Fitting a nanobody to cytidine deaminase

How can a binder cover nonpolar side chains while satisfying the charges and backbone groups beside them? This site on cytidine deaminase from Thermodesulfobacteriota poses that problem, with leucines on a helix lying near loops rich in polar residues.

Target sequence: MLKFKEKAVNEKQLHLLSKAKDAALNSYSPYSKFRVGAAVLANDKIYLGANIENASLGLSICAERVALSNAIFNKAKDIEGIAVFCIDAKKIDSKTFFIQSLPCGACRQWISELAPNAWIVTNGSENPLSLKDLLPNAFNFNPD

Starting nanobody: EVQLVESGGGLVQAGGSLRLSCVASGIDISAYTLAWYRQPPGNERDWVATISRSSIKYADSVKGRFTVSRDNAKNTLYLQMNSLEPEDTATYYCWDFGGAIWGQGTLVTVSS

Predicted structure:
Amino acid sequence: MLKFKEKAVNEKQLHLLSKAKDAALNSYSPYSKFRVGAAVLANDKIYLGANIENASLGLSICAERVALSNAIFNKAKDIEGIAVFCIDAKKIDSKTFFIQSLPCGACRQWISELAPNAWIVTNGSENPLSLKDLLPNAFNFNPD
Amino acid sequence: EVQLVESGGGLVQAGGSLRLSCVASGIDISAYTLAWYRQPPGNERDWVATISRSSIKYADSVKGRFTVSRDNAKNTLYLQMNSLEPEDTATYYCWDFGGAIWGQGTLVTVSS
Repeated sequence: MLKFKEKAVNEKQLHLLSKAKDAALNSYSPYSKFRVGAAVLANDKIYLGANIENASLGLSICAERVALSNAIFNKAKDIEGIAVFCIDAKKIDSKTFFIQSLPCGACRQWISELAPNAWIVTNGSENPLSLKDLLPNAFNFNPD
Repeated sequence: EVQLVESGGGLVQAGGSLRLSCVASGIDISAYTLAWYRQPPGNERDWVATISRSSIKYADSVKGRFTVSRDNAKNTLYLQMNSLEPEDTATYYCWDFGGAIWGQGTLVTVSS
């Protein structure tokens, strides 16, 4: 059992989650109809993203990667937190909602590279998560 | 579309009890994870308790004194507060994780 699960989501994290919710309204998702928003927090600044789908589905970009791209383009350092909000996730039970709200595998790898120590909150999780919770053996090209 | 409305706050003497209500609309609370937070005067909101479909968790400061329950027929979340202390004085808020939505809050004042 992960120690991180015993902490409650705090007000800063809930605020970031609310910003991710607002960002989801800017989704371009005509194919799946699944709107996802993301917010990246670094040095008291918030960088938003929403998913951008493509008819060639492999070219779609997840909300988290849009938000991370925004942050990196703006030279953000010390990324502290990431929030993900899926407006359209199904909620049959709490476990299913939890799984459906998690970042996809590509996004987990991006987080491992760009923000490995950031806390992660989603609208399906009652606790903050870490990258180690989601991708414990992430690919790492850096031999140091 | 999702709305949470808290009620039941008021002035109570130390050692007393109070029950807060959070009436939800636009969601089925039996399927969502909801929480109580409180904001003491001049401070950030602090976590009090969380209820999911399968579990209920409490902050250490309220464990044994506060109880969360829900009435699915009324779509209402409750916070039963017993053995109240002046340090419990705060505005109490209901939070819906699924919708990232706060209620308006209800003020609880515990006098010594």

All structures and all gains or losses in binding here are computed, and none has been measured. Each trial is compared with the parent, the best design so far.

Trial 1. What does G98P/A100V do in CDR3? Binder Gly98 hydrogen-bonds through its backbone to target Asn123, and binder Ala100 rests against target Leu17, Lys21 and Phe85.

Result: The pair is predicted to be deleterious and is dropped. Pro98 keeps the bond and touches target Phe97, while Val100 adds target Ser18 and Asn123. These added contacts do not explain the loss, though proline may restrict the loop.

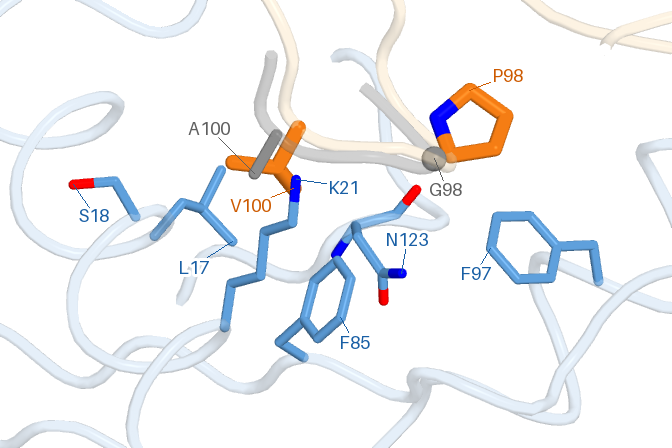
G98P/A100V, with old side chains gray, new ones orange and target residues, including Leu17, Lys21, Phe85 and Asn123, blue. Dashes in these pictures mark polar contacts in a single prediction; a bond that most other predictions lack is treated as absent in the text.

Trial 2. How does Y32S fare? In CDR1, binder Tyr32 lies against target Lys91.

Result: This variant is expected to be a stronger binder and becomes the parent. Ser32 has no lasting target contact, and binder Ala100 loses target Leu17. No new interaction accounts for the gain, so perhaps tyrosine fits awkwardly here.

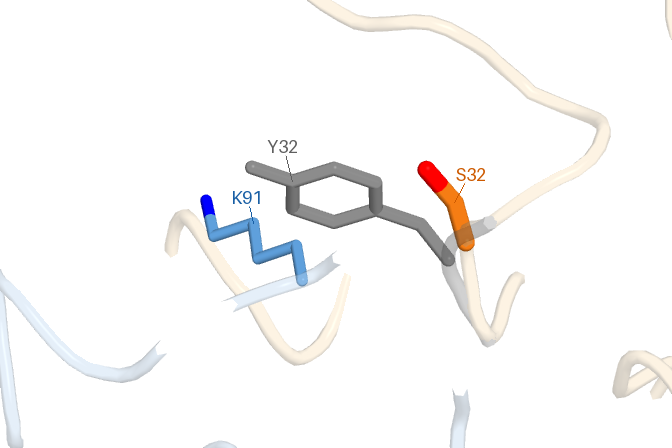
Y32S beside target Lys91.

Trial 3. What follows from R53V/F97L? Binder Arg53, in CDR2, hydrogen-bonds to the backbone of target Ile92. Binder Phe97, in CDR3, contacts target Val9 and Glu126.

Result: The combination is computed to be unfavorable, so the parent stays. Val53 only grazes target Ser94, and Leu97 leaves Val9 to lie along target residues 123 to 126. Binder Arg45 also loses its salt bridge to target Glu11. Leucine may fill the ring's place poorly, but neither change is isolated.

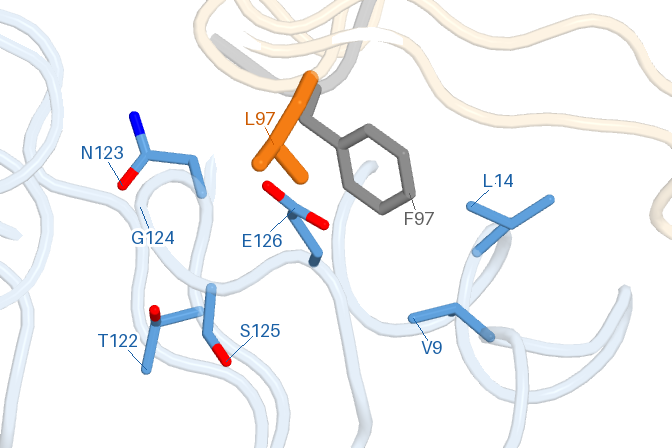
F97L with target Val9, Leu14 and Thr122 through Glu126.

Trial 4. What is the effect of W95L/F97R? These CDR3 rings meet the target at Leu14 for Trp95, and at Val9 and Glu126 for Phe97.

Result: The design is expected to be a much weaker binder and is set aside. Leu95 still reaches Leu14, and Arg97 hydrogen-bonds to the target backbone at Thr122, Ser125 and Glu126, but binder Arg45 again loses its salt bridge. The new bonds probably cannot repay removing both rings and placing a charge near nonpolar surface.

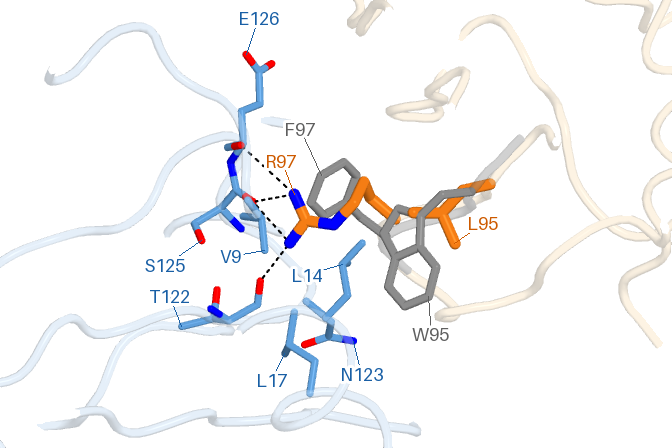
W95L/F97R with target Val9, Leu14, Thr122, Ser125 and Glu126.

Trial 5. What happens with F97Y/G98F? The parent's Phe97 sits against target Val9 and Glu126, and its Gly98 bonds to target Asn123.

Result: These changes are predicted to be strongly deleterious and are not kept. The old contacts persist, and Phe98 adds one with target Phe97, leaving the loss unexplained. Either the added hydroxyl or the bulk replacing glycine could be responsible.

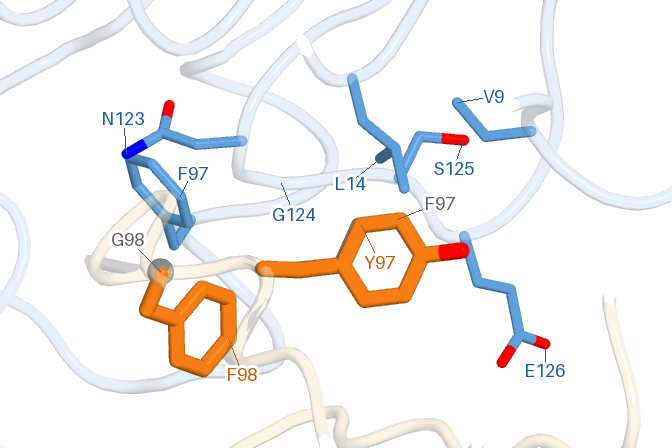
F97Y/G98F among target Val9, Phe97, Asn123 and Glu126.

Trial 6. How does W95I/F97Y compare? It replaces the binder rings that touch target Leu14, Val9 and Glu126.

Result: The pair is computed to be highly unfavorable, and the parent stands. The nanobody cannot be placed reliably on the target in this model, so its contacts offer no explanation.

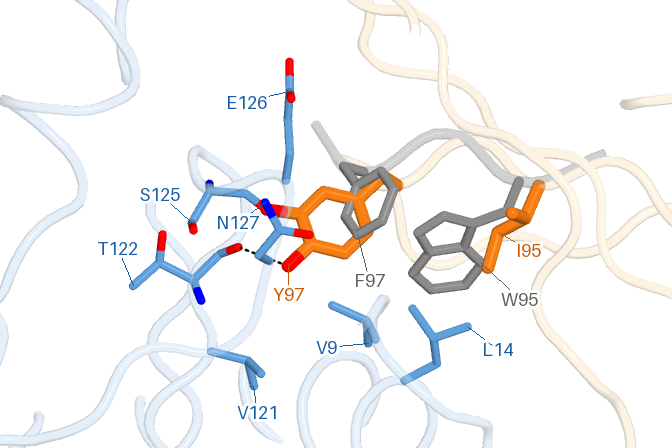
W95I/F97Y with target Val9, Leu14 and Glu126.

Trial 7. What does S55N/F97Y bring? Binder Ser55, in CDR2, just brushes target Glu126, while binder Phe97 contacts both that residue and target Val9.

Result: A much weaker binder is expected, and the variant is discarded. Asn55 finds no stable partner, and Tyr97 retains the ring's contacts. Since Ser55 contributes little contact, suspicion falls on tyrosine, whose hydroxyl may lose water without gaining a hydrogen bond.

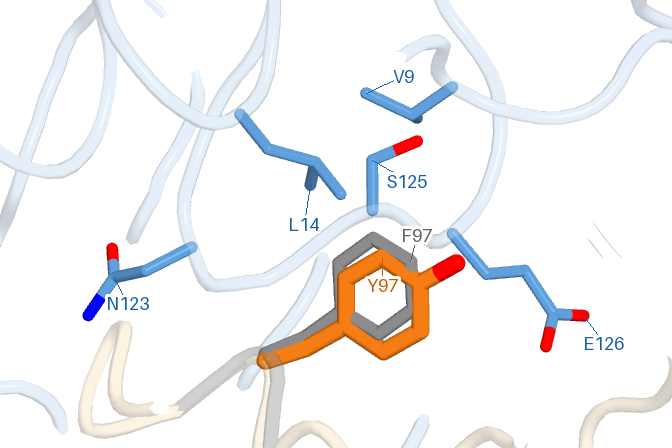
F97Y near target Val9, Leu14 and Glu126.

Trial 8. What does K57R do alone? Binder Lys57, in CDR2, forms a salt bridge with target Glu126.

Result: The change is predicted to be neutral, so the parent keeps lysine. Arg57 preserves the bridge and adds hydrogen bonds to the Glu126 backbone and target Asn127. Either positive side chain seems to serve, with the extra bonds perhaps only replacing bonds to water.

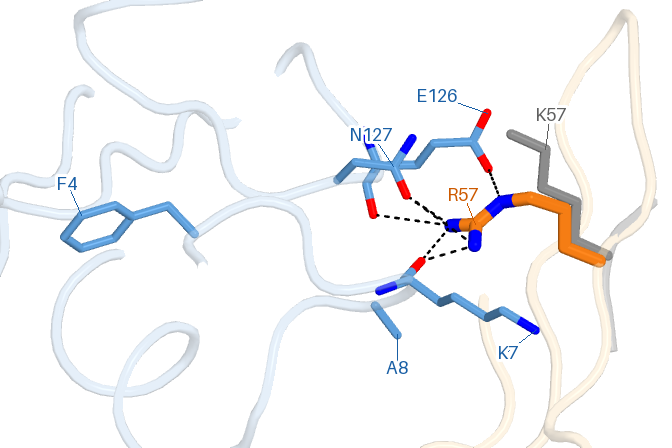
K57R with target Lys7, Glu126 and Asn127.

Trial 9. Where does A31D/G99N lead? Binder Ala31, in CDR1, lightly touches target Lys91, and the backbone of binder Gly99, in CDR3, hydrogen-bonds to target Lys21.

Result: Computed binding is essentially unchanged, and neither change is carried forward. Asp31 only skims target Lys91 and Ile92, forming no salt bridge. Asn99 keeps the bond to Lys21, plausibly because it needs only the backbone.

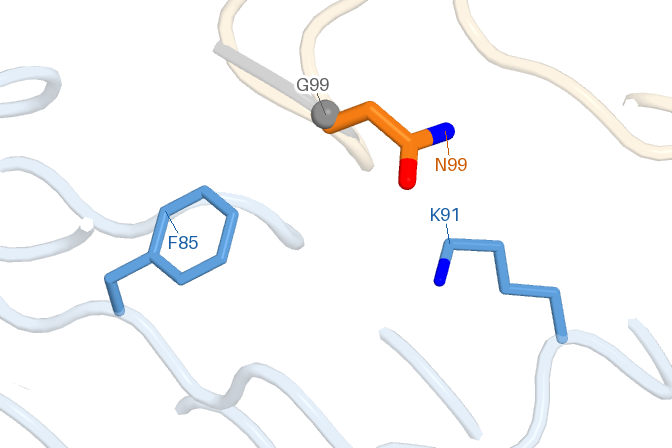
G99N with target Phe85 and Lys91.

Trial 10. What comes of G98N/G99P? These binder glycines make backbone hydrogen bonds to target Asn123 and Lys21, respectively.

Result: The pair is computed to be unfavorable and is dropped. Pro99 retains its bond, but Asn98 loses the bond to Asn123 and leans on target Phe97. Binder Lys57 gains a salt bridge to target Glu6, and binder Phe97 reaches target Leu14. Replacing both glycines may distort the loop enough to outweigh those additions.

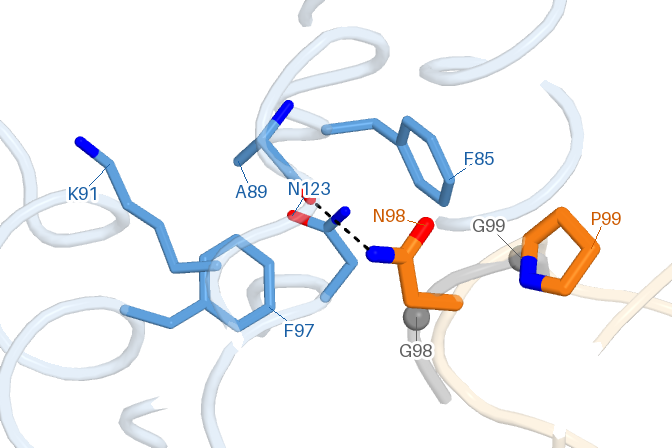
G98N/G99P with target Phe85, Lys91, Phe97 and Asn123.

Trial 11. How does the design respond to T33I/R53V? Binder Thr33, in CDR1, makes marginal contact with target Glu126, and binder Arg53 bonds to the backbone of target Ile92.

Result: Together they are predicted to be beneficial, giving a new parent. Ile33 lies along target Gly124, Ser125 and Glu126, Val53 settles against target Ser94, and binder Phe97 gains target Leu14. Closer packing on both target loops probably outweighs the lost hydrogen bond, though the credit cannot be divided.

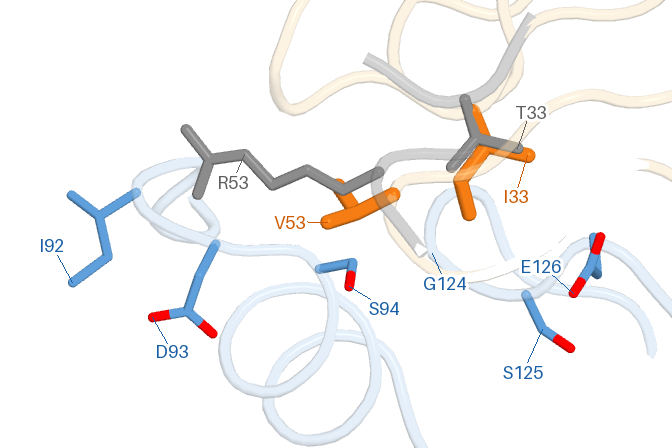
T33I/R53V with target Ile92 through Ser94 and Gly124 through Glu126.

Trial 12. What does S55Q/F97Y do in this parent? Binder Ser55 grazes target Glu126, and binder Phe97 now touches target Val9, Leu14 and Glu126.

Result: The variant is expected to be a far weaker binder and is rejected. Gln55 hydrogen-bonds to Glu126, and Tyr97 adds target Ser125 to the ring's contacts. Those contacts do not explain the loss, but tyrosine has now accompanied large predicted losses with several different partners, suggesting that its hydroxyl is poorly tolerated.

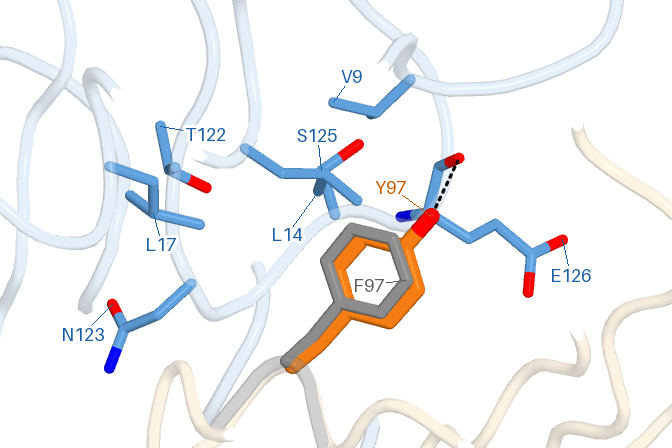
F97Y with target Val9, Leu14, Ser125 and Glu126.

Trial 13. What happens with S32H/K57R? Binder Ser32 has no steady partner, while binder Lys57 now forms salt bridges with target Glu6 and Glu126.

Result: The pair is computed to be favorable, and this design becomes the parent. His32 rests on target Ile92. Arg57 keeps Glu126, gives up Glu6 and hydrogen-bonds to target Asn127. Binder Ala31 gains backbone-to-backbone hydrogen bonds with target Ile92 and Asp93, and binder Ile33 meets Asp93, although binder Val53 and Gly98 release target Ser94 and Asn123, respectively. Because K57R alone is predicted to be neutral in an earlier parent, histidine may be what seats CDR1 against this loop, but the changes could also cooperate.

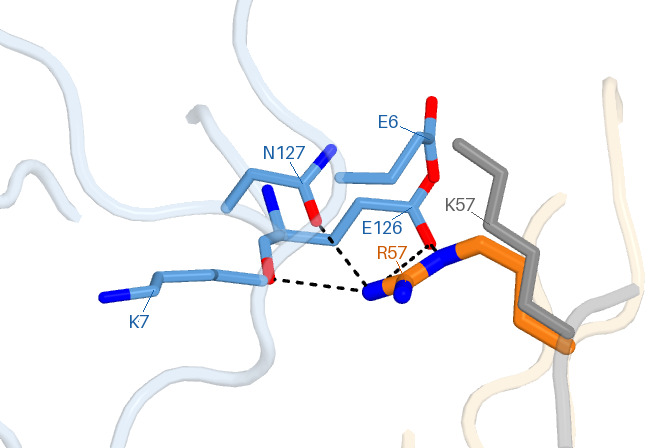
K57R with target Glu6, Lys7, Glu126 and Asn127.

Trial 14. What is the effect of I33V? It shortens binder Ile33, which lies against target Asp93.

Result: The change is predicted to be deleterious, so isoleucine stays. Val33 touches target Glu126 instead. Binder Ala31 loses its backbone bonds, and binder His32 shifts from target Ile92 to target Phe97. Isoleucine's extra carbon appears to help hold CDR1 in position.

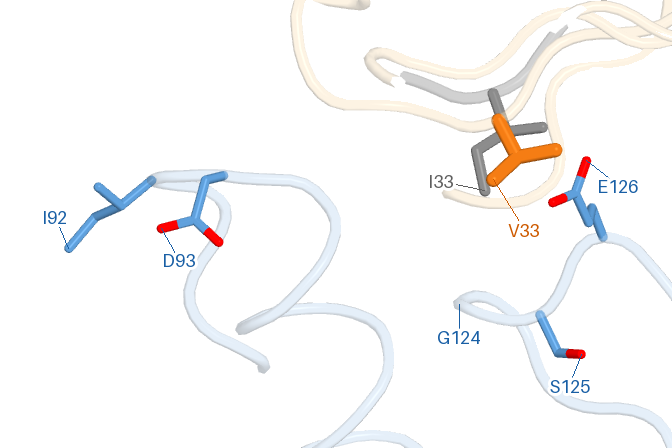
I33V with target Ile92, Asp93 and Glu126.

Trial 15. How does S52D/G98N fare? Binder Ser52, in CDR2, hydrogen-bonds to target Glu126, and binder Gly98 now only brushes target Phe85 and Ile92.

Result: A weaker binder is expected, and the parent is retained. Asp52 forms a salt bridge with target Lys91 and a hydrogen bond with target Ser94, while Asn98 bonds to target Asn123 and touches target Phe97. However, binder Ala31 loses its backbone pairing and binder His32 leaves Ile92. The new interactions may come at the cost of CDR1's fit.

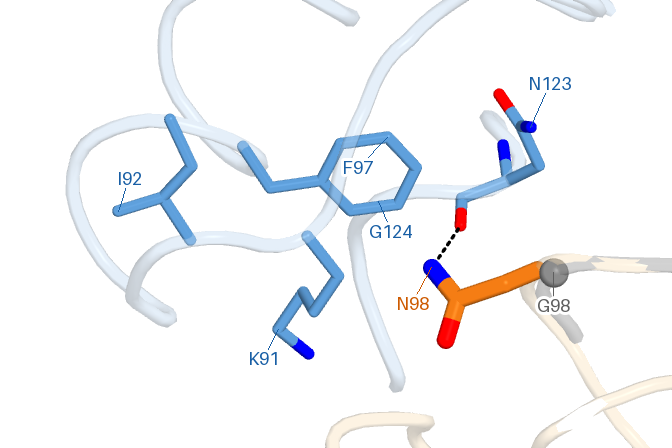
G98N with target Lys91, Ile92, Phe97 and Asn123.

The best design comes from trial 13. It carries Y32H/T33I/R53V/K57R and is expected to be a much stronger binder than the starting nanobody.

Final sequence: EVQLVESGGGLVQAGGSLRLSCVASGIDISAHILAWYRQPPGNERDWVATISVSSIRYADSVKGRFTVSRDNAKNTLYLQMNSLEPEDTATYYCWDFGGAIWGQGTLVTVSS

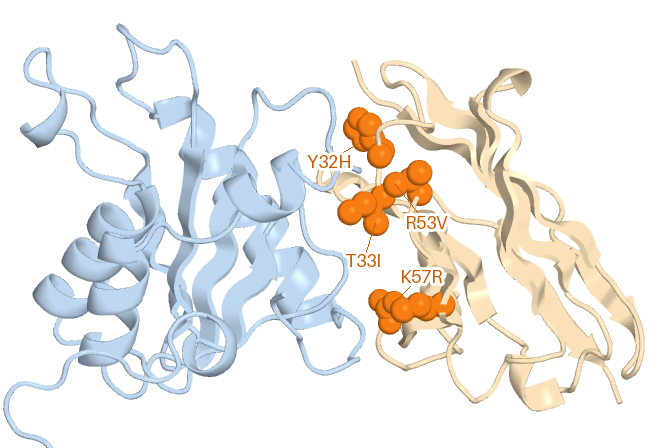
The final complex, with the target pale blue, the binder pale orange and side chains that differ from the start as orange spheres.

The predictions favor a binder that covers target Val9, Leu14 and Leu17 with aromatic side chains: Trp95 and Phe97, supported by framework Tyr37 and Trp102. Around these, binder Arg45 pairs with target Glu11, while a positive residue at 57 and serines at 52 and 55 engage target Glu126. Against target Ile92 and Asp93, the favored binder combination is His32, nonpolar Ile33 and Val53, and backbone pairing by Ala31.

The predictions argue against shortening binder Ile33 and, though only from paired changes, against replacing binder Trp95, Phe97 or Gly98, even with a swap as modest as F97Y. They favor preserving the aromatic core and the fit of CDR1 over adding contacts at their expense.